# Tuning a helical minibinder against an Elizabethkingia lipocalin-like protein

The starting design was a 94-residue helical minibinder that sat across several strands and neighbouring loops of its target, a lipocalin-like domain-containing protein from Elizabethkingia. All structures and binding outcomes here were predicted by computation, not measured.

Target sequence: MKRTIKILAIAIATLGVVTTSCSSNRDDEHQTAKYNVTGNWHITAYIDSLGNVADHSKDNYYMEFDKDMSYITNYLDQNVSGKYVYEGSDRVIVSTNVKGKVYYKITKMTGNELELTTYTPDGQDAGETYRLKK

Starting binder: SNPDDLSVEALYRIIAIVEERDDVAGVLDYKNALIRKVKNVDEELTERIYDRGERFFERQPEEYAFLVRGVERFLERYRAERARERERERERQQ

The predicted pose of the binder on its target:
Amino acid sequence: MKRTIKILAIAIATLGVVTTSCSSNRDDEHQTAKYNVTGNWHITAYIDSLGNVADHSKDNYYMEFDKDMSYITNYLDQNVSGKYVYEGSDRVIVSTNVKGKVYYKITKMTGNELELTTYTPDGQDAGETYRLKK
Amino acid sequence: SNPDDLSVEALYRIIAIVEERDDVAGVLDYKNALIRKVKNVDEELTERIYDRGERFFERQPEEYAFLVRGVERFLERYRAERARERERERERQQ
Repeated sequence: MKRTIKILAIAIATLGVVTTSCSSNRDDEHQTAKYNVTGNWHITAYIDSLGNVADHSKDNYYMEFDKDMSYITNYLDQNVSGKYVYEGSDRVIVSTNVKGKVYYKITKMTGNELELTTYTPDGQDAGETYRLKK
Repeated sequence: SNPDDLSVEALYRIIAIVEERDDVAGVLDYKNALIRKVKNVDEELTERIYDRGERFFERQPEEYAFLVRGVERFLERYRAERARERERERERQQ
């Protein structure tokens, strides 16, 4: 497990693929989002853009979206703090302390399951998926 | 150099330097690395590192205030994790 940290550092770099631009009044609007991502989610898998799967079901990695619109993750033992906003009915934009913005499309949501797939600022899917469970 | 390759002593020295320079990114990077090294072996030290980080971020401009919130949440999670470990240990001793 410890020796894979250097290999998995590549995955950390993909969390920060974003523009630095933000500051809008969207946080002041009442959202009509179809999904509520609030909660503490266990990261059970990461799937890179080539389809390679890292199984994390036995690891203690989490992603937390709080009701105050704050965000944390400890993925790969890298503590990252941020803020999030909804965009449209199925997207979440996270602004972090390390890499600026990360754009997520909600590709699956049930009461206890959530899948987030990254995409680029121009709306194209980047293809990295986090499988989350409560 | 890679913070994970540094000793605990080296990390403490670098943290002091980056704190004196108000280097927020450096403090984040090196404190995270120090926590990774000690979180499973020294709970009291780990909590002191979190507390030190919180005090540092509290002194920073308001644009960094979300980092104070982040440290509070990570510490809360850490404490909950340690409490579960103590409970599991008690059950194994039955």

Binder helix 4 supplied most of the interface. Its F74 lay against target Y62, I72, T73, N79 and V80, while F66 covered target S81, G82 and N97. Its arginines faced an acidic stretch: R69 paired with target D68, R73 with target E64 and D66, and R77 with target E64.

Elsewhere, binder N32 and Y50 hydrogen-bonded to target N79, while binder R36 and K39 held target D77 through a backbone hydrogen bond and a salt bridge, respectively.

Each candidate was made from, and compared with, the best design so far, called the working design. Residues below belong to the binder unless labelled as the target's.

## F66Y+L67I

This pair was predicted to be severely damaging. Both mutations sat in helix 4, facing target S81 and N97: one added a hydroxyl to the ring, and the other introduced β-branching, which helices generally disfavour. No reliable bound arrangement emerged, so neither could be blamed individually.

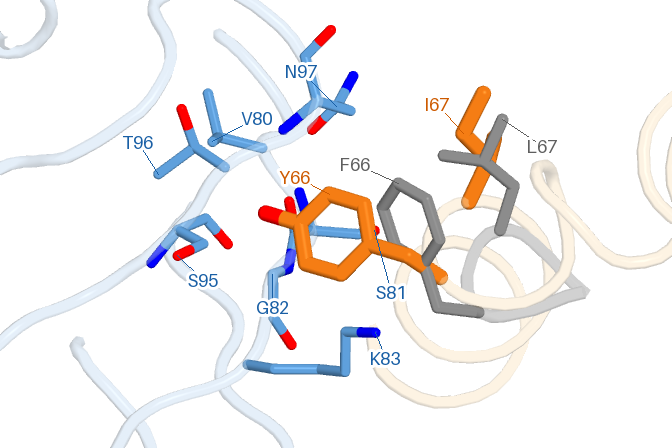
F66Y+L67I is overlaid on the earlier pose near target S81, G82 and N97, with old side chains gray, new ones orange and target residues blue. The close-ups each come from a single predicted structure, whose polar contacts are dashed; the text counts only contacts that most of the models share.

## R69K+F74Y

The predicted effect was strongly negative, and the binder could not be placed with confidence. Lysine kept the charge that had paired with target D68 but shortened its reach. Tyrosine added a hydroxyl to the ring packed around target I72 and V80, where it may have lacked room.

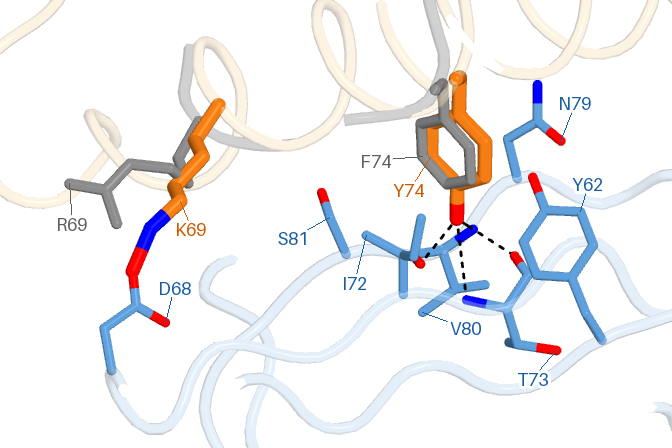
R69K+F74Y is shown with target D68, Y62, I72 and V80.

## F74L+R77H

These helix 4 mutations were predicted to weaken binding greatly. Leucine offered less surface to the patch around target I72, and histidine gave up the dependable charge that had paired with target E64. Without a trustworthy complex, the new contacts remained unknown.

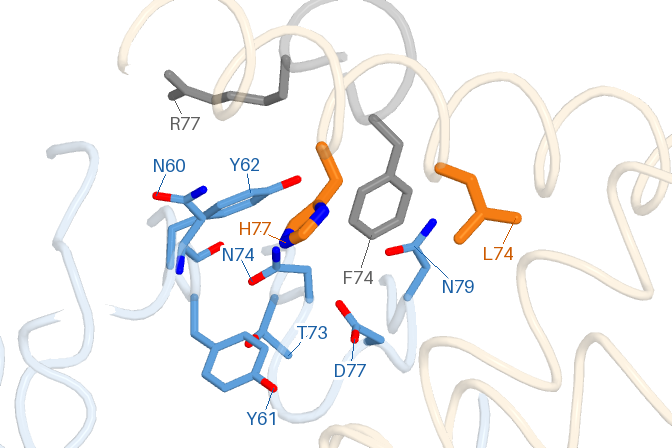
F74L+R77H is overlaid on the earlier pose beside target Y62, T73 and N79.

## F66T+G70Y

This candidate was predicted to be highly deleterious, with no convincing placement on the target. Threonine removed the ring covering target G82. G70 had only grazed target I72 and S81, but a bulky tyrosine there may have kept helix 4 from approaching the strands.

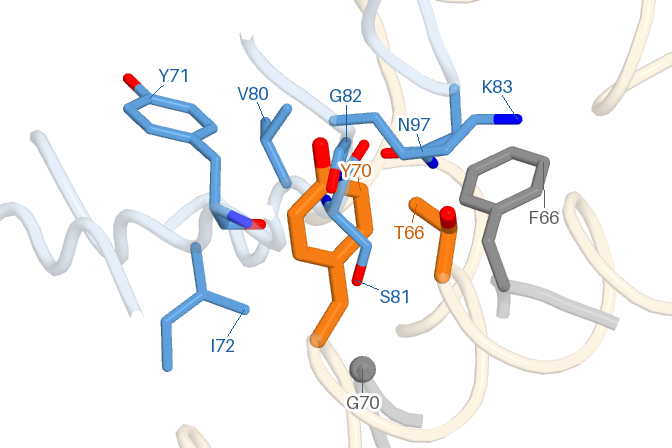
F66T+G70Y is overlaid on the earlier pose near target I72, S81 and G82.

## F66W+R77H

A large negative effect was predicted. W66 still touched target G82 and N97 but traded target S81 for K83. H77 stayed against target Y62, with a hydrogen bond replacing the salt bridge to target E64. The binder also shifted, possibly to accommodate the larger indole ring.

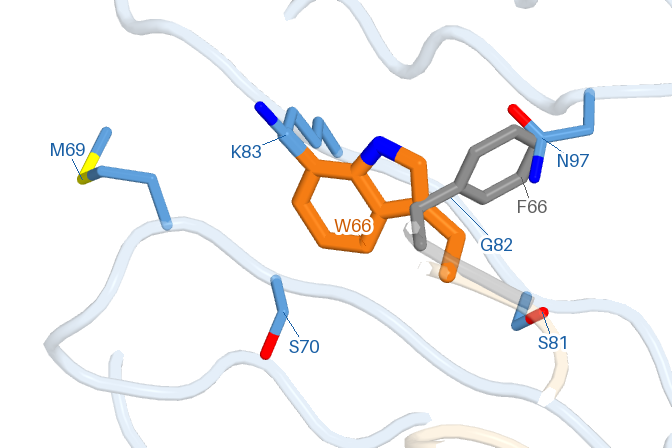
F66W is shown with target S81, G82, K83 and N97.

## D5E+L67E

The pair was predicted to be beneficial and became the working design. Position 5, in a loop, made no lasting target contact either way, and E67 only brushed target S81 and N97, as leucine had. Nearby, R69 gained a salt bridge to target D66. Glutamate may have suited this polar edge better than leucine, although its own contacts did not explain the gain.

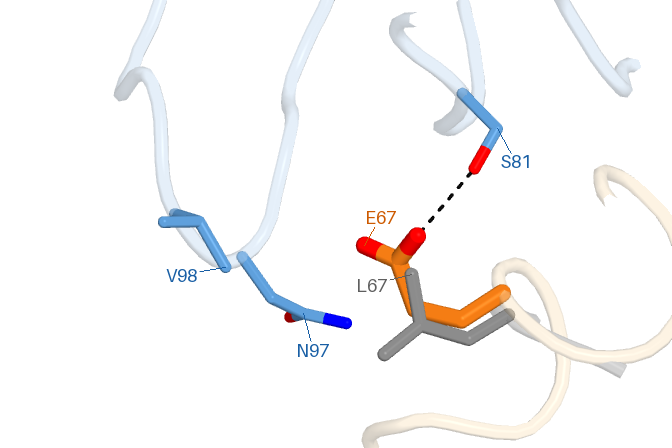
L67E is shown beside target S81, N97 and V98.

## R36K+F66Y

This combination was predicted to weaken binding. In helix 2, K36 still leaned on target D77 but lost arginine's hydrogen bond to its backbone. Y66 kept the working design's contacts with target G82 and K83 and added target S70. The missing bond was a plausible cost, though the new hydroxyl could also have contributed.

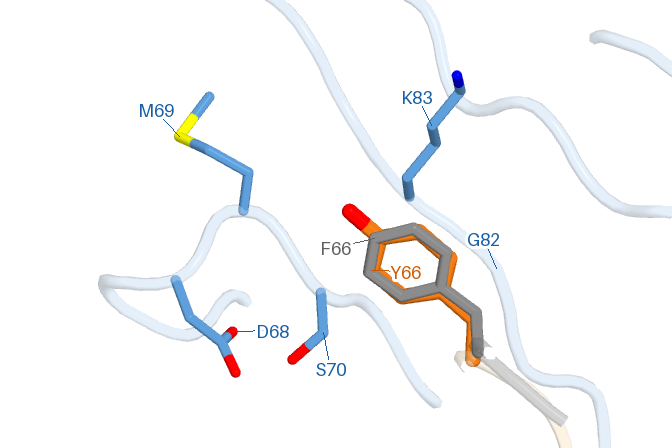
F66Y is shown with target S70, G82 and K83.

## A25V+R77H

The predicted effect was positive, and both mutations joined D5E+L67E in the working design. In helix 2, position 25 exchanged a glancing contact with target V98 for one with target N97. H77 kept target Y62, lost target N40, and hydrogen-bonded to target E64 in place of the salt bridge.

An imidazole can both pack against an aromatic ring and bond to a carboxylate, which may have suited this spot. Neither mutation was isolated, but the result suggested that R77H's earlier partners, F74L and F66W, had driven those losses.

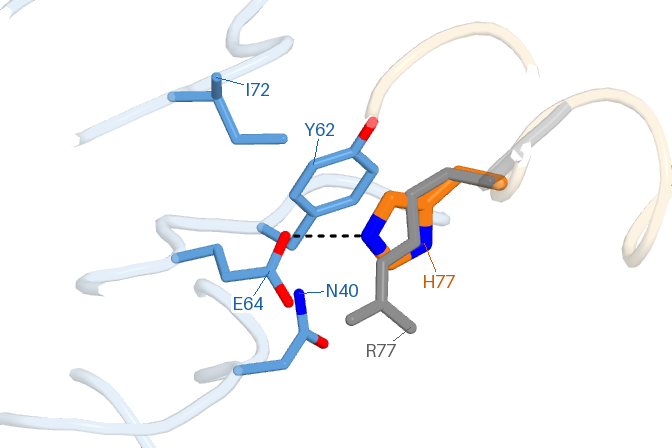
R77H is shown with target N40, Y62 and E64.

## Y50F+F66Y

Together these were predicted to be very damaging. Removing the hydroxyl from Y50, in helix 3, erased its hydrogen bond to target N79 and left little contact there. Y66 held target G82 and K83 but lost target S81. The binder moved, and K39 stopped packing against target D77.

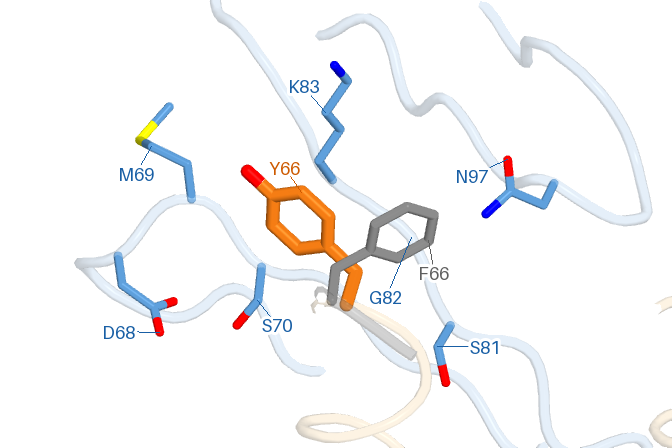
F66Y is shown near target S81, G82 and K83.

## L28N+F74L

Binding was predicted to weaken sharply, and no dependable complex was obtained. L28, in helix 2, had rested on target V98, while F74 had spanned target Y62, I72, T73, N74, N79 and V80. Making one polar and the other smaller probably undermined hydrophobic packing at both places.

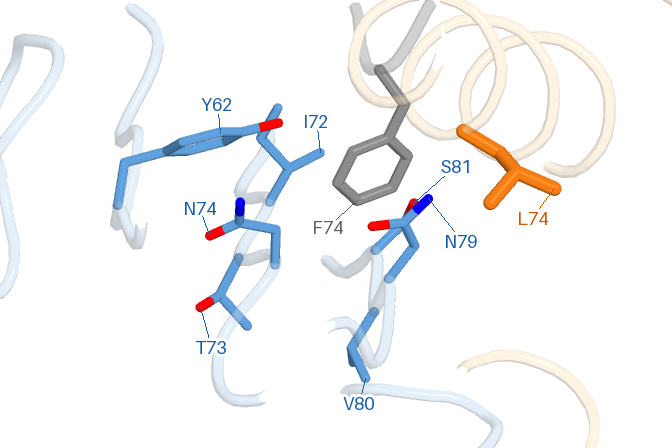
F74L is overlaid on the earlier pose among target Y62, I72, N79 and V80.

## Y50F+F74L

The predicted effect was negative. F50 packed against target N79 without the hydrogen bond, and L74 reached only target I72 and N79. New hydrogen bonds, from N32 to target N79 and from E81 to target N60, may have softened the loss.

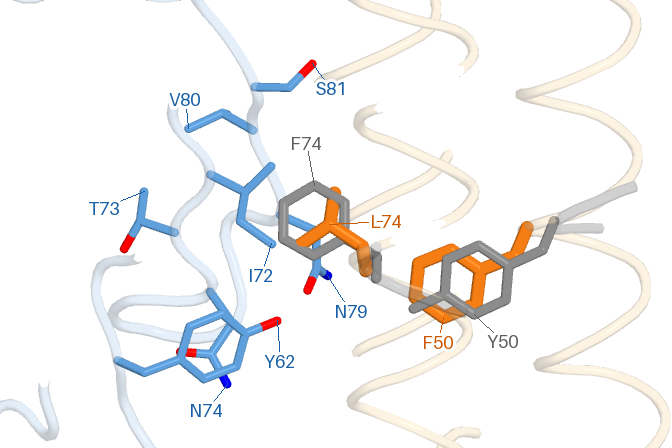
Y50F+F74L is shown with target Y62, I72 and N79.

## F74L+E81T

This candidate was predicted to be strongly deleterious. T81, further along helix 4, only skimmed target N60, as glutamate had, while L74 again held just target I72 and N79. Both N32 and Y50 lost their hydrogen bonds to target N79, and F66 lost target S81. New packing of V24 and V25 against target V98, plus a salt bridge from D29 to target K99, apparently could not compensate.

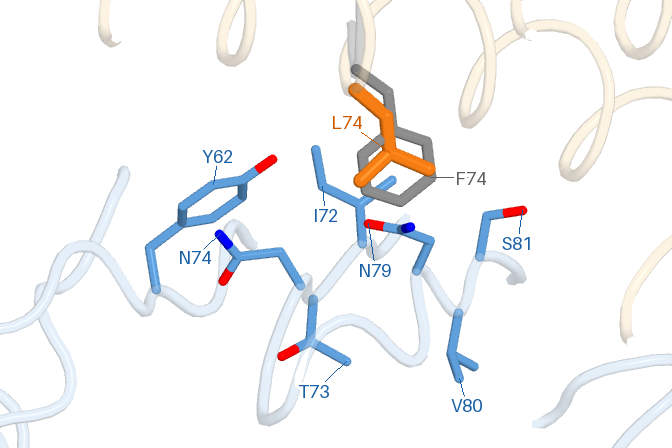
F74L is shown among target Y62, I72, N79 and V80.

## F66Y+F74W

Enlarging both rings was predicted to weaken binding substantially. Y66 kept its packing and hydrogen-bonded to target N97, and E67 gained a bond to target S81. W74, however, lost target Y62, T73 and N74 while picking up target S81. The fit of the ring at 74 seemed to matter more than extra polar contacts.

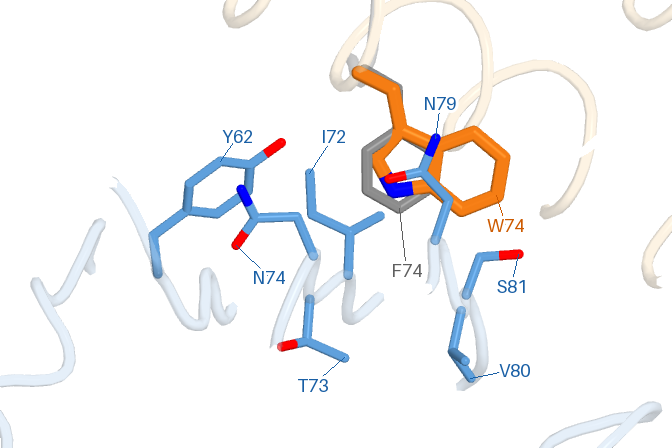
F74W is shown with target Y62, I72, V80 and S81.

## Y50G+E81D

The predicted effect was heavily negative, leaving the binder's position uncertain. Glycine removed the side chain that had bonded to target N79 and may also have destabilised helix 3. Aspartate shortened a residue that had scarcely reached target N60, making it the less likely cause.

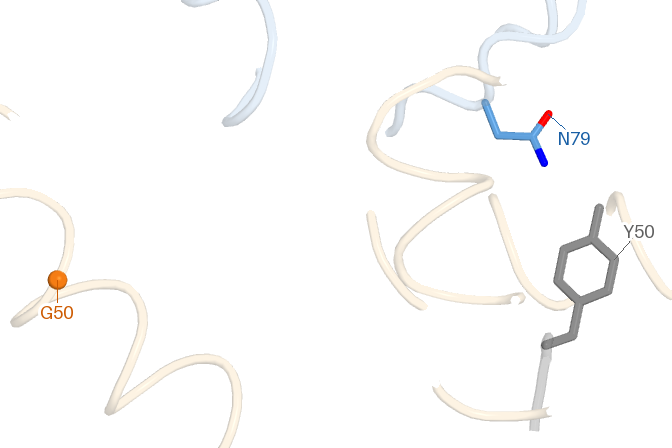
Y50G is overlaid on the earlier pose beside target N79.

## L28Y+F66H

These mutations were predicted to be severely deleterious. Y28 left target V98, H66 left target S81, G82 and K83, and neither found a steady new partner. The binder repositioned, losing the hydrogen bonds from R36 to target D77 and from E67 to target N97, along with F74's contact with target Y62. A bulkier residue at 28 and a more polar ring at 66 may both have fitted poorly.

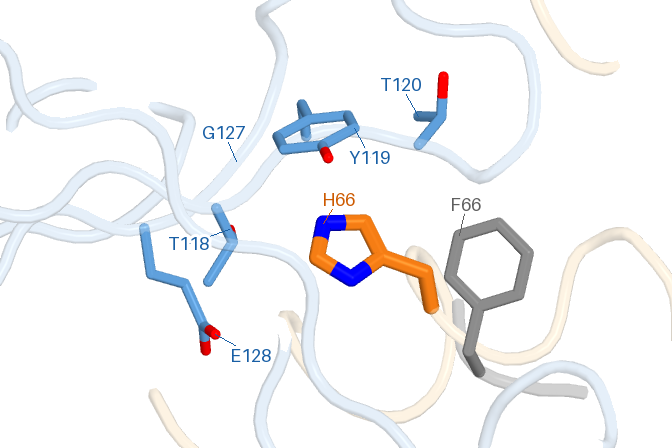
F66H is shown near target T118, Y119 and T120, with the old binder overlaid on the new pose.

## I14V+F74L

Here the predicted effect was large and negative. Position 14, in helix 1, had no persistent target contact before or after, while L74 retained only target I72 and N79. As with F74L+E81T, N32 and Y50 lost their bonds to target N79 and F66 lost target S81, despite new helix 2 contacts with target Q78, V98 and K99. That repetition pointed to the shared leucine.

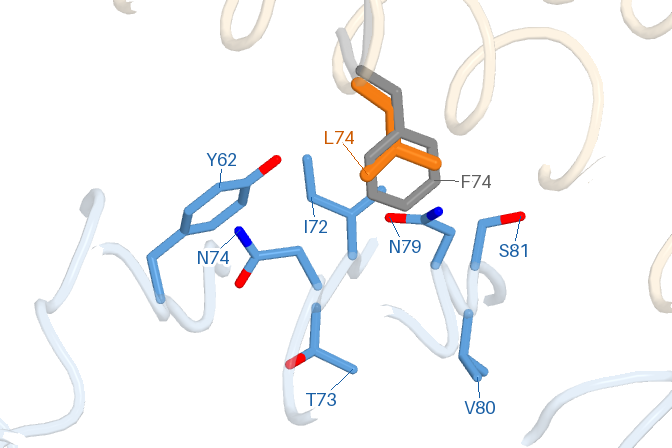
F74L is shown beside target I72, T73, N74 and N79.

## R36P+R73M

Replacing both arginines was predicted to be highly damaging. P36 still touched target D77 but could not donate the hydrogen bond, and proline may have distorted helix 2. M73 lay against target E64 and I72 with no charge for a salt bridge. The binder shifted, and packing was lost between K39 and target D77, Y64 and target N97, and F66 and target S81.

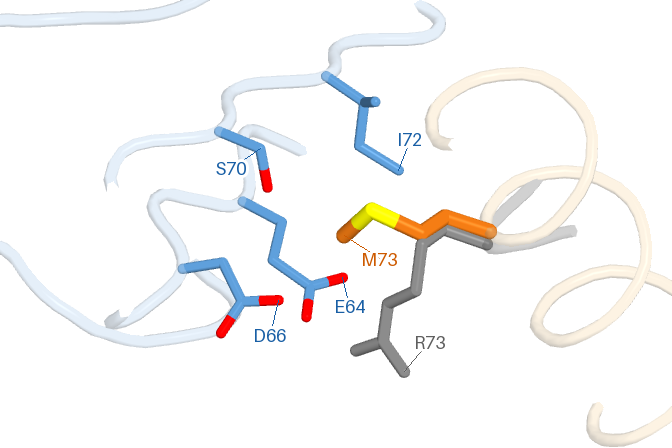
R73M is shown near target E64, D66 and I72, with the old binder overlaid on the new pose.

## F66Y+F74R

This pair was predicted to weaken binding drastically, and no credible bound position was found. Besides adding a hydroxyl near target G82, it replaced the central phenyl ring with a flexible, charged side chain, probably a poor match for target I72 and V80.

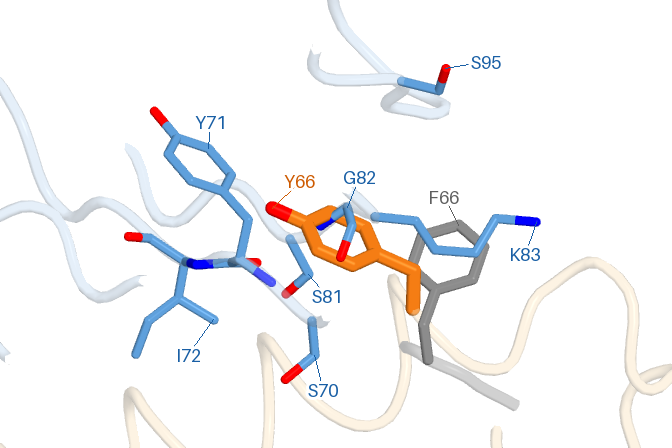
F66Y is overlaid on the earlier pose near target S81, G82 and K83.

## R69K+R73H

A strongly negative effect was predicted. K69 kept the salt bridge to target D68 but lost the one to target D66. H73 stayed on target I72 and hydrogen-bonded to target D66, giving up the salt bridge to target E64. Arginine's reach and broad charged group probably served this acidic stretch better.

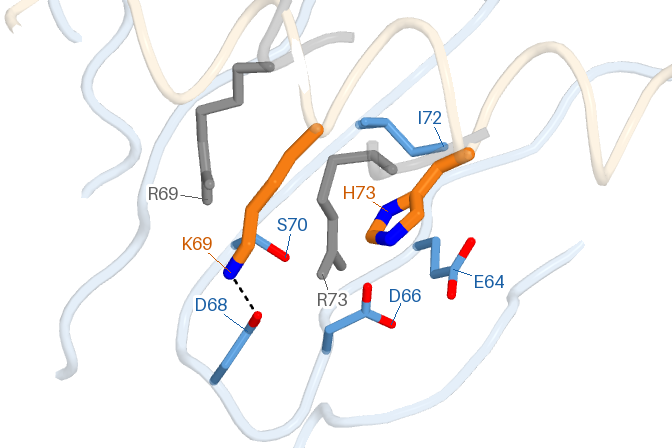
R69K+R73H is shown with target E64, D66, D68 and I72.

## D5E+A25V+L67E+R77H

The best design overall carried these four mutations, which together were predicted to strengthen binding greatly over the start. Its confidently modelled interface kept both phenylalanine anchors, with E67 now hydrogen-bonded to target N97 and R69 bridging target D66 and D68.

Final binder: SNPDELSVEALYRIIAIVEERDDVVGVLDYKNALIRKVKNVDEELTERIYDRGERFFERQPEEYAFEVRGVERFLEHYRAERARERERERERQQ

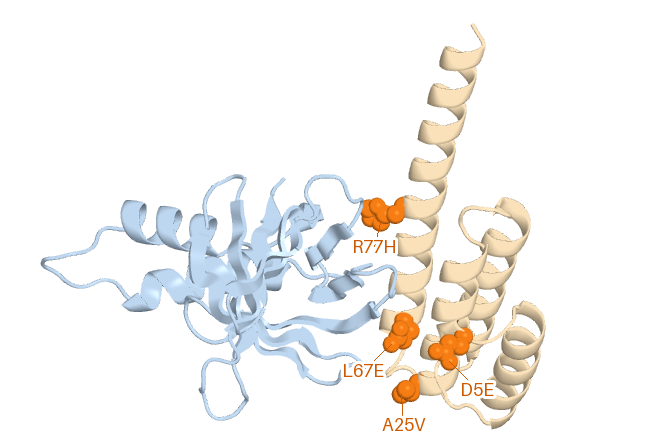
The whole final complex shows the target in pale blue and the binder in pale orange, with the side chains of D5E+A25V+L67E+R77H as orange spheres.

## What this target wants from a binder

Because mutations came in pairs, preferences at single positions remain inferences. The predictions favoured phenylalanine at 74, spread across the patch around target Y62, I72 and V80, and at 66, over target G82. Every candidate that changed either ring fared worse, even with tyrosine.

They also favoured arginines at 69 and 73 facing target E64, D66 and D68, hydrogen-bond donors N32, R36 and Y50 along the loop bearing target D77 and N79, a positive K39 beside it, and leucine at 28 against target V98. The predicted gains came with peripheral changes, including a polar glutamate at 67 and histidine at 77. On this evidence, the changes to avoid were resizing the anchor rings, making them polar, shortening the arginines at 36, 69 and 73, and removing the hydroxyl of Y50.